The nanobody in this study covered a surface of its target made largely of β-strands and adjoining loops, where arginines lay among nonpolar side chains. The target was a histone acetyltransferase Rv0428c-like SH3 domain-containing protein from Micromonosporaceae, or possibly one domain of it. All structures and outcomes described here were computed, and none came from a binding experiment.

Target sequence: MLGPQDVGHRVVVRRVVGVRDNRPLLTDALGTLTSITPTDLTIRTEAGQLTIARRSVVAAKRVPPPPQRRPGRG

Starting nanobody: QVQLQESGGGLVQAGESLRLSCAASGGTDSLDEMGWFRQAPGKEREFVASIFVRGGNTYAMDFVKGRFTISRDNSKNTLYLQMNSLKPEDTAVYYCAAEAFDLRTTGVPTFDYWGQGTQVTVSS

The two are predicted to dock like this:
């Protein structure tokens, strides 16, 4: 899960936004973590700032760096 | 590659209990959610219950609430389904399933990994 050390990093946050047919309805938000408190986290997305209740979060991680170079013939 | 193996199925009488187990191995650090599905002969596979790996939040269909309990042992990467008060309509192959955290998912989760299934047969 995310902590203060993750502020300033690009992250993906998966949260429950509802229930459908007794199953969780999930959404992922991608952006830069700008703040984190015991109850909330805030990310800056392409669509703007999003504040997420931490109790709704089921998974979160830093986005892995893109491949900078791949093996090839030369 | 995550591998899932179910055990604990068998033949029981109505009203009895069974506990299903699912051992997960391979790249399990990325798992987000695990669950149980079942498929009776001639029917489509149906969701039974699921649990989120990190928070332990659970979801279950109404037809099993009060009778089945899903749980997970994090130290063994093992998922359980405790099935009490079994009925003949619970007869099915039970499948363990798991989903890894992906960068973008919206909606009801789909599961990427599946076990081979374990048969549960409940006679009246």
């Amino acid at each position: 899960m995310l902590g203060p050390q993750d502020v300033g990093h690009r992250v993906v946050v998966r949260r429950v936004v509802g229930v459908r047919d007794n199953r969780p309805l999930l959404t992922d938000a991608l952006g830069t973590l700008t703040s984190i408190t015991p109850t909330d986290l805030t990310i800056r997305t392409e669509a703007g700032q999003l504040t997420i209740a931490r109790r709704s979060v089921v998974a979160a991680k830093r986005v892995p760096p893109p491949p900078q170079r791949r093996p090839g013939r030369g | 590659q995550v591998q899932l193996q179910e055990s604990g199925g068998g033949l029981v009488q109505a009203g009895e209990s069974l506990r299903l187990s699912c051992a997960a191995s391979g790249g399990t650090d990325s798992l987000d959610e695990m669950g149980w599905f079942r498929q009776a002969p001639g029917k489509e596979r149906e969701f039974v219950a699921s649990i989120f790996v990190r928070g332990g939040n659970t979801y279950a269909m109404d037809f099993v609430k009060g009778r089945f309990t899903i749980s997970r042992d994090n130290s063994k990467n093992t998922l359980y389904l405790q099935m009490n008060s079994l009925k003949p309509e619970d007869t099915a192959v039970y499948y363990c399933a798991a989903e890894a955290f992906d960068l973008r998912t919206t909606g009801v989760p789909t599961f990427d990994y599946w076990g081979q299934g374990t048969q549960v047969t409940v006679s009246s």

Residues were numbered sequentially along each chain, without an antibody numbering scheme. Each candidate was made from the running best, initially the starting nanobody, and compared with it.

The first candidate had tryptophan in place of Asp32, phenylalanine in place of Tyr59 and glutamine in place of Val108. Asp32, in CDR1, had formed a salt bridge with target Arg14. Tyr59 in CDR2 had rested on target Arg23 and Pro24, and Val108 in CDR3 on Arg23. Predicted affinity was far lower. No reliable binding pose emerged, so the lost charge, missing hydroxyl and added polarity could not be weighed separately.

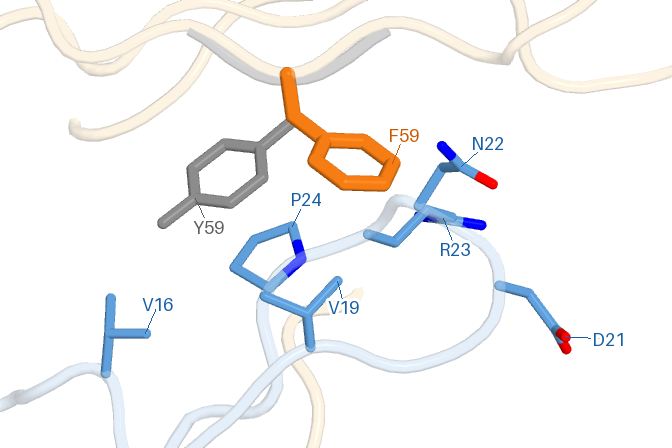
Phenylalanine in place of Tyr59 near target Asn22, Arg23 and Pro24, with the old side chain gray, the new one orange and target residues blue. The close-ups each come from a single predicted structure, whose polar contacts are dashed; the text follows the consensus of the predictions, so the two can differ.

Next came isoleucine in place of Arg54, threonine in place of Asp102 and methionine in place of Phe111. Arg54 in CDR2 had touched target Met1. In CDR3, the backbone of Asp102 had hydrogen-bonded to target Arg14, while Phe111 had grazed target Arg23. Predicted binding was improved, and this became the running best. All three positions kept their contacts, and binder Leu103 and Arg104 gained packing and a backbone hydrogen bond, respectively, with target Asp28, although Arg104 also approached the like-charged Arg14. Isoleucine plausibly suited a methionine neighbor better than arginine did, but no mutation was isolated.

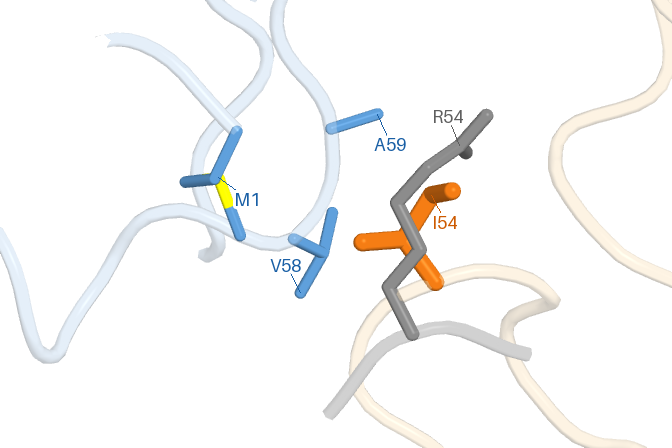
Isoleucine in place of Arg54, with target Met1, Val58 and Ala59.

One CDR3 candidate combined histidine in place of Leu103, glutamate in place of Gly107 and glycine in place of Pro109. Leu103 had packed against target Asp28 and Leu30, and Gly107 had shared a backbone hydrogen bond with target Leu26. Pro109 had lain on Leu26 and bonded through its backbone to target Arg23. The modelled interaction got much weaker, leaving no dependable pose. Changing both the glycine and the proline may have disturbed the shape that aligned this loop with the target.

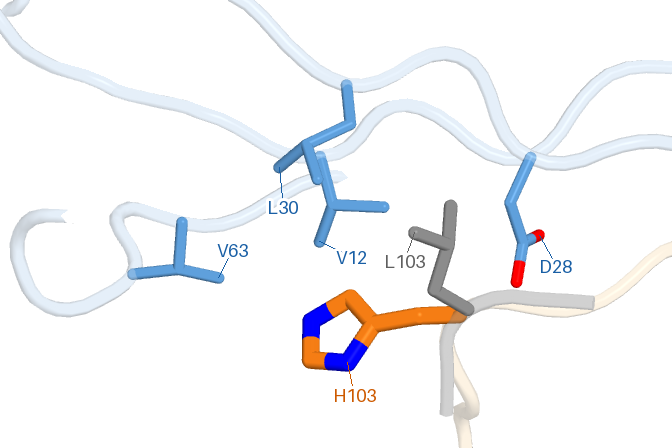
Histidine in place of Leu103, with target Val12, Asp28, Leu30 and Val63.

Another candidate carried isoleucine in place of Asp32, valine in place of Ala100 and isoleucine in place of Val108. Asp32 had paired with target Arg14, which Ala100 in CDR3 had only brushed, and Val108 had contacted target Arg20, Arg23 and Leu25. Predicted affinity was higher, and the mutations were carried forward. Ile32 packed against target Arg14 and Ala59, while the other two kept their partners. Binder Ile54 gained target Val58, binder Pro109 gained target Pro24, and binder Leu103 moved from target Asp28 and Leu30 to Val12. Broader nonpolar packing apparently outweighed the lost salt bridge.

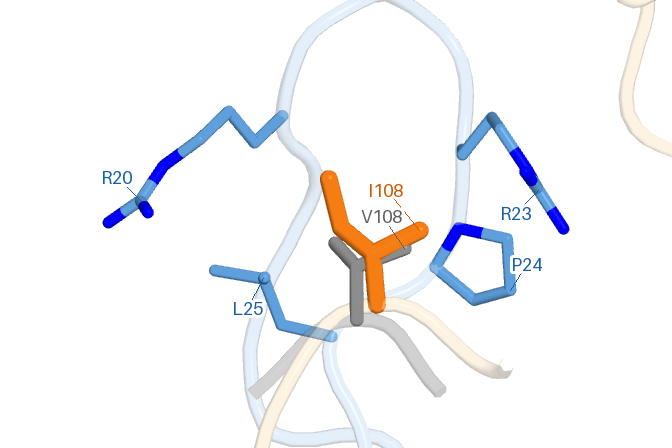
Isoleucine in place of Val108, with target Arg20, Arg23 and Leu25.

Isoleucine in place of Leu31 was then combined with aspartate in place of Ile32 and valine in place of Ile108. Leu31 in CDR1 had made no lasting contact, whereas Ile32 had covered target Arg14 and Ala59, and Ile108 target Arg20, Arg23 and Leu25. The modelled interaction got weaker. Ile31 stayed off the target, Val108 kept the same partners and the salt bridge returned, but binder Ile54 and Pro109 lost target Val58 and Pro24, respectively. Since Val100 remained, this suggested that one or both reverted isoleucines had contributed to the earlier gain.

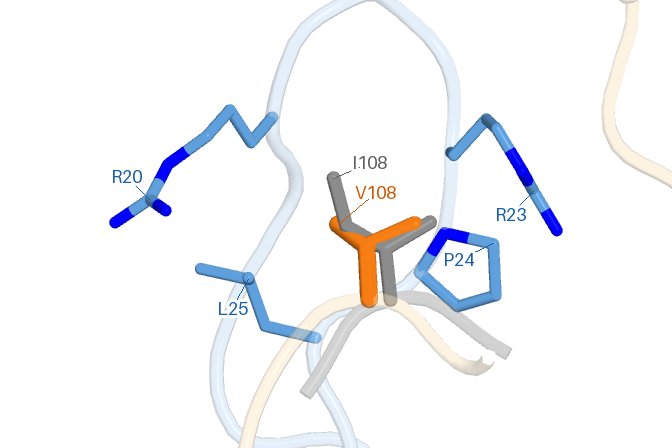
Valine in place of Ile108, with target Arg20, Arg23 and Leu25.

The next candidate had histidine in place of Arg104, tryptophan in place of Thr106 and leucine in place of Gly107, all in CDR3. Arg104 had lain against target Arg14 despite their like charges, Thr106 had touched target Thr27, and Gly107 had bonded to the backbone of target Leu26. Predicted binding was reduced. His104 made no stable contact and Trp106 reached target Val12, Arg14 and Asp28, but Leu107 lost the backbone bond. Binder Tyr59 and Ile108 also left target Arg23, and Ile108 left Arg20. The added bulk probably displaced the loop.

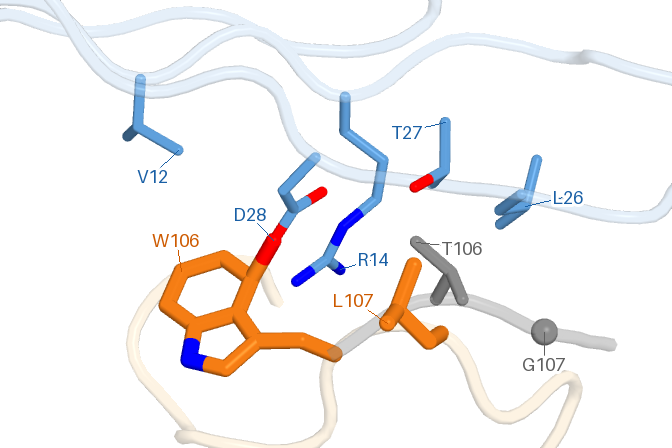
Tryptophan in place of Thr106 and leucine in place of Gly107, with target Val12, Arg14, Leu26, Thr27 and Asp28.

Glutamine in place of Ile32 was tried with leucine in place of Phe52 and aspartate in place of Phe101. Ile32 had contacted target Arg14 and Ala59, and Phe52 in CDR2 target Pro24, Leu26 and Val58. Phe101 in CDR3 had spanned target Val12, Arg14, Ala59, Ala60 and Lys61. Predicted affinity was much lower. The complex could not be placed with confidence, plausibly because both rings had been removed from their nonpolar patches.

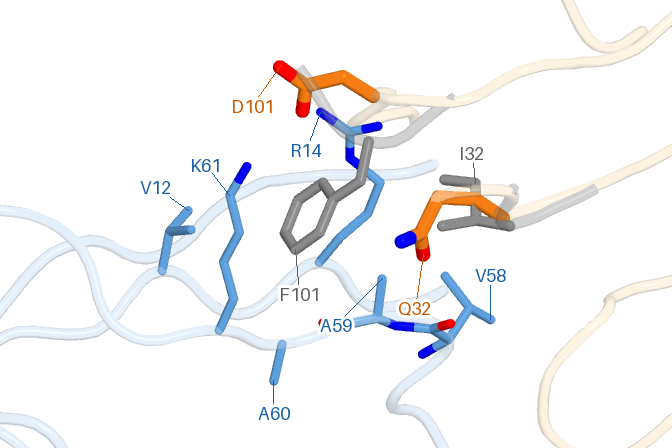
Aspartate in place of Phe101 and glutamine in place of Ile32, with target Val12, Arg14, Ala59 and Lys61.

A single mutation followed, histidine in place of Ile32, whose side chain had sat against target Arg14 and Ala59. Predicted binding was sharply reduced, with no trustworthy pose. The site had accommodated both aspartate and isoleucine, so polarity alone was an unlikely cause. The ring may have fitted poorly, and it offered no negative charge to the arginine.

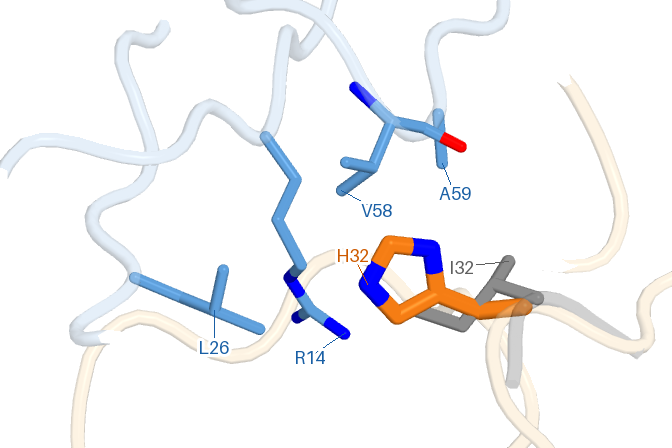
Histidine in place of Ile32, with target Arg14, Leu26, Val58 and Ala59.

A further CDR3 candidate had phenylalanine in place of Glu99, lysine in place of Gly107 and serine in place of Ile108. Glu99 had formed a salt bridge with target Arg14, Gly107 had bonded to target Leu26, and Ile108 had packed on target Arg20, Arg23 and Leu25. The modelled interaction got far weaker, and the pose was unresolved. Removing an acid and adding a base probably suited this arginine-rich surface badly, though the smaller residue at 108 could also have mattered.

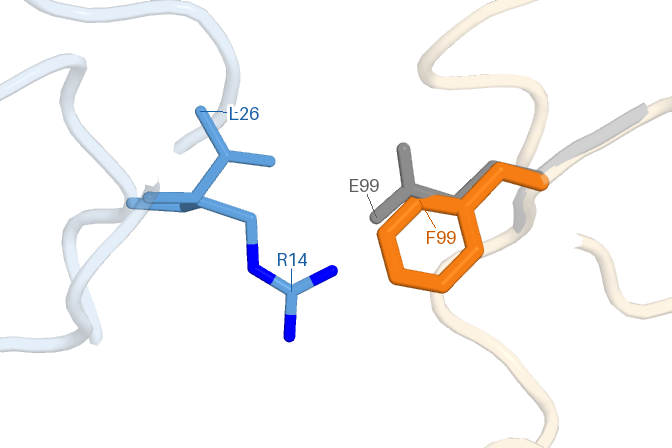
Phenylalanine in place of Glu99, with target Arg14 and Leu26.

Asparagine in place of Gly55 was examined alone, at a CDR2 position that had made no persistent contact. Predicted affinity was higher, and the candidate became the running best. Asn55 lightly touched target Arg55, Val57 and Val58, and binder Arg104 no longer sat close to target Arg14. Eased repulsion may have helped, but such faint new contacts did not clearly explain the gain.

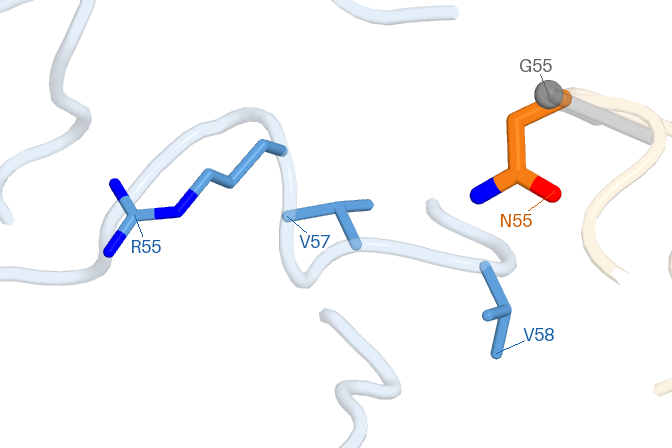
Asparagine in place of Gly55, with target Arg55, Val57 and Val58.

Glutamate in place of Phe101 came next, with aspartate in place of Thr102 and arginine in place of Thr105. Phe101 had covered target Val12, Arg14 and Ala59 through Lys61. The Thr102 backbone had bonded to Arg14, and Thr105 in CDR3 had skimmed target Arg14 and Leu26 through Asp28. Predicted binding was greatly reduced, and no credible pose was found. The starting nanobody had tolerated Asp102, which pointed to the lost ring or the added arginine.

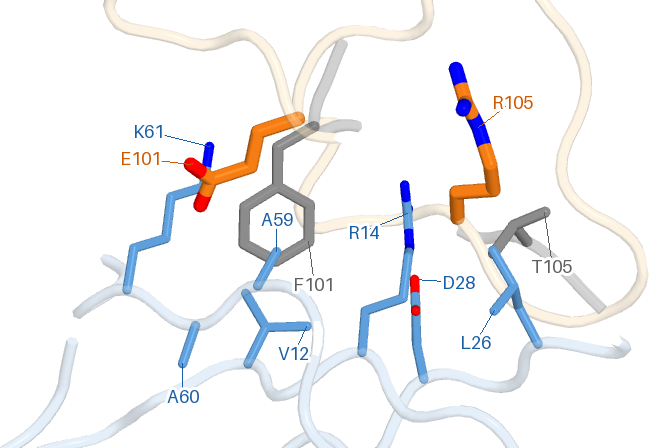
Glutamate in place of Phe101 and arginine in place of Thr105, with target Val12, Arg14, Asp28, Ala59 and Lys61.

Another candidate had only serine in place of Phe52, the ring that had lain on target Pro24, Leu26 and Val58. Predicted affinity was far lower. The pose became uncertain, presumably because a small polar side chain left this hydrophobic patch uncovered.

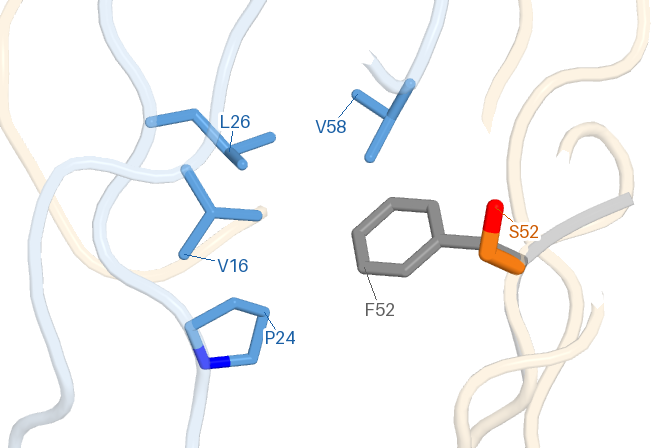
Serine in place of Phe52, with target Val16, Pro24, Leu26 and Val58.

Histidine in place of Phe101 was combined with tyrosine in place of Thr105 and glutamate in place of Gly107. Phe101 had reached from target Val12 and Arg14 to Ala59 through Lys61, Thr105 had made only glancing contacts, and Gly107 had bonded to target Leu26. The modelled interaction got much weaker. His101 retained only target Ala59 and Lys61, Tyr105 just brushed target Asp28, and Glu107 had no lasting contact. Binder Ile108 also lost target Arg20 and Arg23, suggesting that CDR3 had loosened along its length.

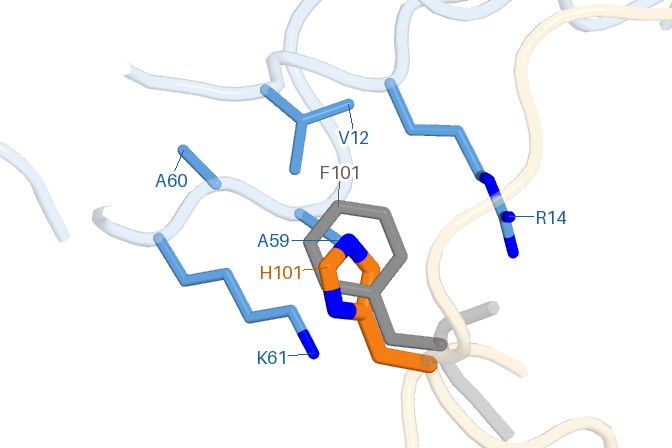
Histidine in place of Phe101, with target Val12, Arg14, Ala59, Ala60 and Lys61.

The following candidate carried tryptophan in place of Tyr59, isoleucine in place of Leu103 and histidine in place of Ile108. The old residues had contacted, respectively, target Arg23 and Pro24, target Val12, and target Arg20, Arg23 and Leu25. Predicted binding was strongly reduced. Trp59 added target Val19, but Ile103 lost contact, His108 merely grazed Arg20 and Leu25, and binder Ala60 lost its backbone hydrogen bond to target Asn22. The larger ring apparently could not offset poorer fit elsewhere.

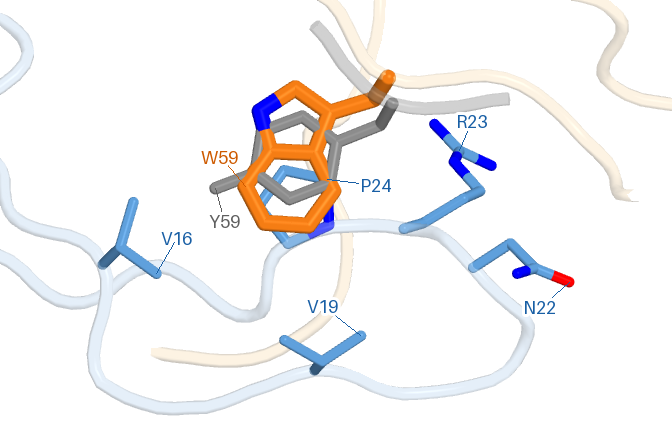
Tryptophan in place of Tyr59, with target Val19, Asn22, Arg23 and Pro24.

Alanine in place of Ile32 was tried with tyrosine in place of Phe52 and tyrosine in place of Arg104. Ile32 had packed on target Arg14 and Ala59, Phe52 on target Pro24, Leu26 and Val58, and Arg104 had brushed target Arg14 and Asp28. Predicted affinity was much lower. Tyr52 kept its partners and Tyr104 reached target Leu30, but Ala32 made only slight contact. Binder Asn55 gained a hydrogen bond to the target Val57 backbone and binder Leu103 reached target Val63, whereas binder Ile54 lost target Val58 and binder Ile108 lost target Arg20 and Arg23. A gap at 32 or the new hydroxyl at 52 may have shifted the packing.

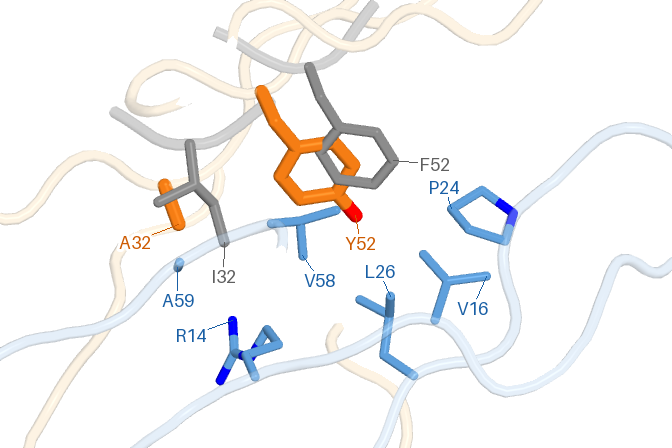
Tyrosine in place of Phe52 and alanine in place of Ile32, with target Arg14, Pro24, Leu26, Val58 and Ala59.

Threonine in place of Phe52 was tested by itself, removing the ring from target Pro24, Leu26 and Val58. The modelled interaction got far weaker, with no reliable pose. Like serine, threonine was probably too short and polar to cover the patch.

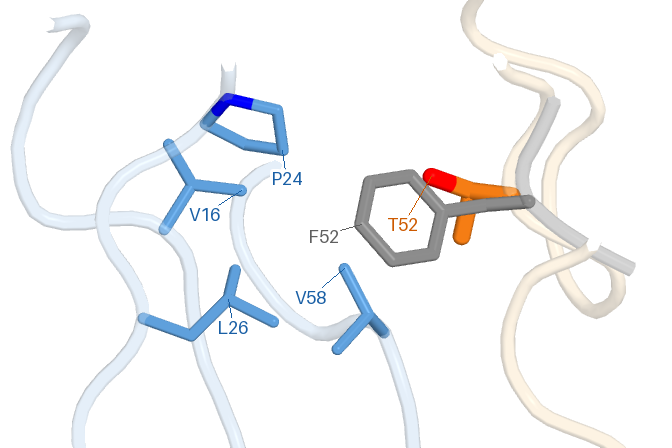
Threonine in place of Phe52, with target Val16, Pro24, Leu26 and Val58.

The best design overall was the candidate that introduced Asn55. It also carried Ile32, Ile54, Val100, Thr102, Ile108 and Met111. Its interface was modelled with confidence, and its predicted affinity was far higher than that of the starting nanobody.

Final nanobody: QVQLQESGGGLVQAGESLRLSCAASGGTDSLIEMGWFRQAPGKEREFVASIFVINGNTYAMDFVKGRFTISRDNSKNTLYLQMNSLKPEDTAVYYCAAEVFTLRTTGIPTMDYWGQGTQVTVSS

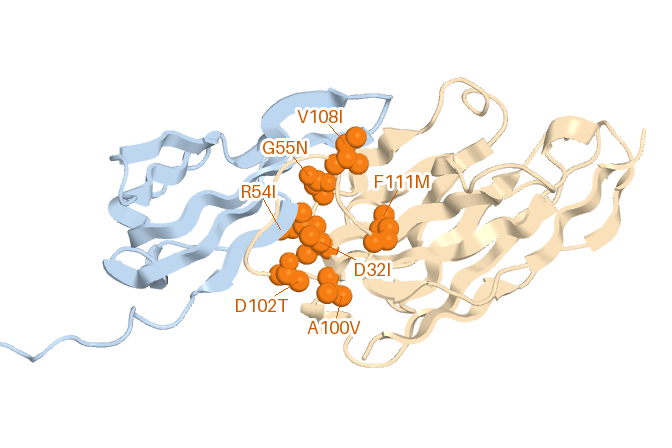
The whole final complex, with the target pale blue, the binder pale orange and the side chains that differ from the start as orange spheres.

The predictions favored a binder with phenylalanine at 52, over target Pro24, Leu26 and Val58, and at 101, between target Val12, Arg14 and Ala59 through Lys61. They favored isoleucine at 32, 54 and 108, beside target Arg14 and Ala59, Met1 and Val58, and Arg20, Arg23 and Leu25, respectively, along with asparagine at 55. The best design kept the Glu99 salt bridge to target Arg14, Leu103 on target Val12, and backbone hydrogen bonds from Thr102, Gly107 and Pro109. Its Phe37, Phe47 and Tyr59 lay against target Arg23, while binder residues 60 through 62 held target Asn22. The clearest things to avoid, each shown by a single mutation, were serine or threonine at 52 and histidine at 32. Polar residues at 101 or 108 and every tested replacement of Gly107 also accompanied weaker predicted binding, though always alongside other mutations.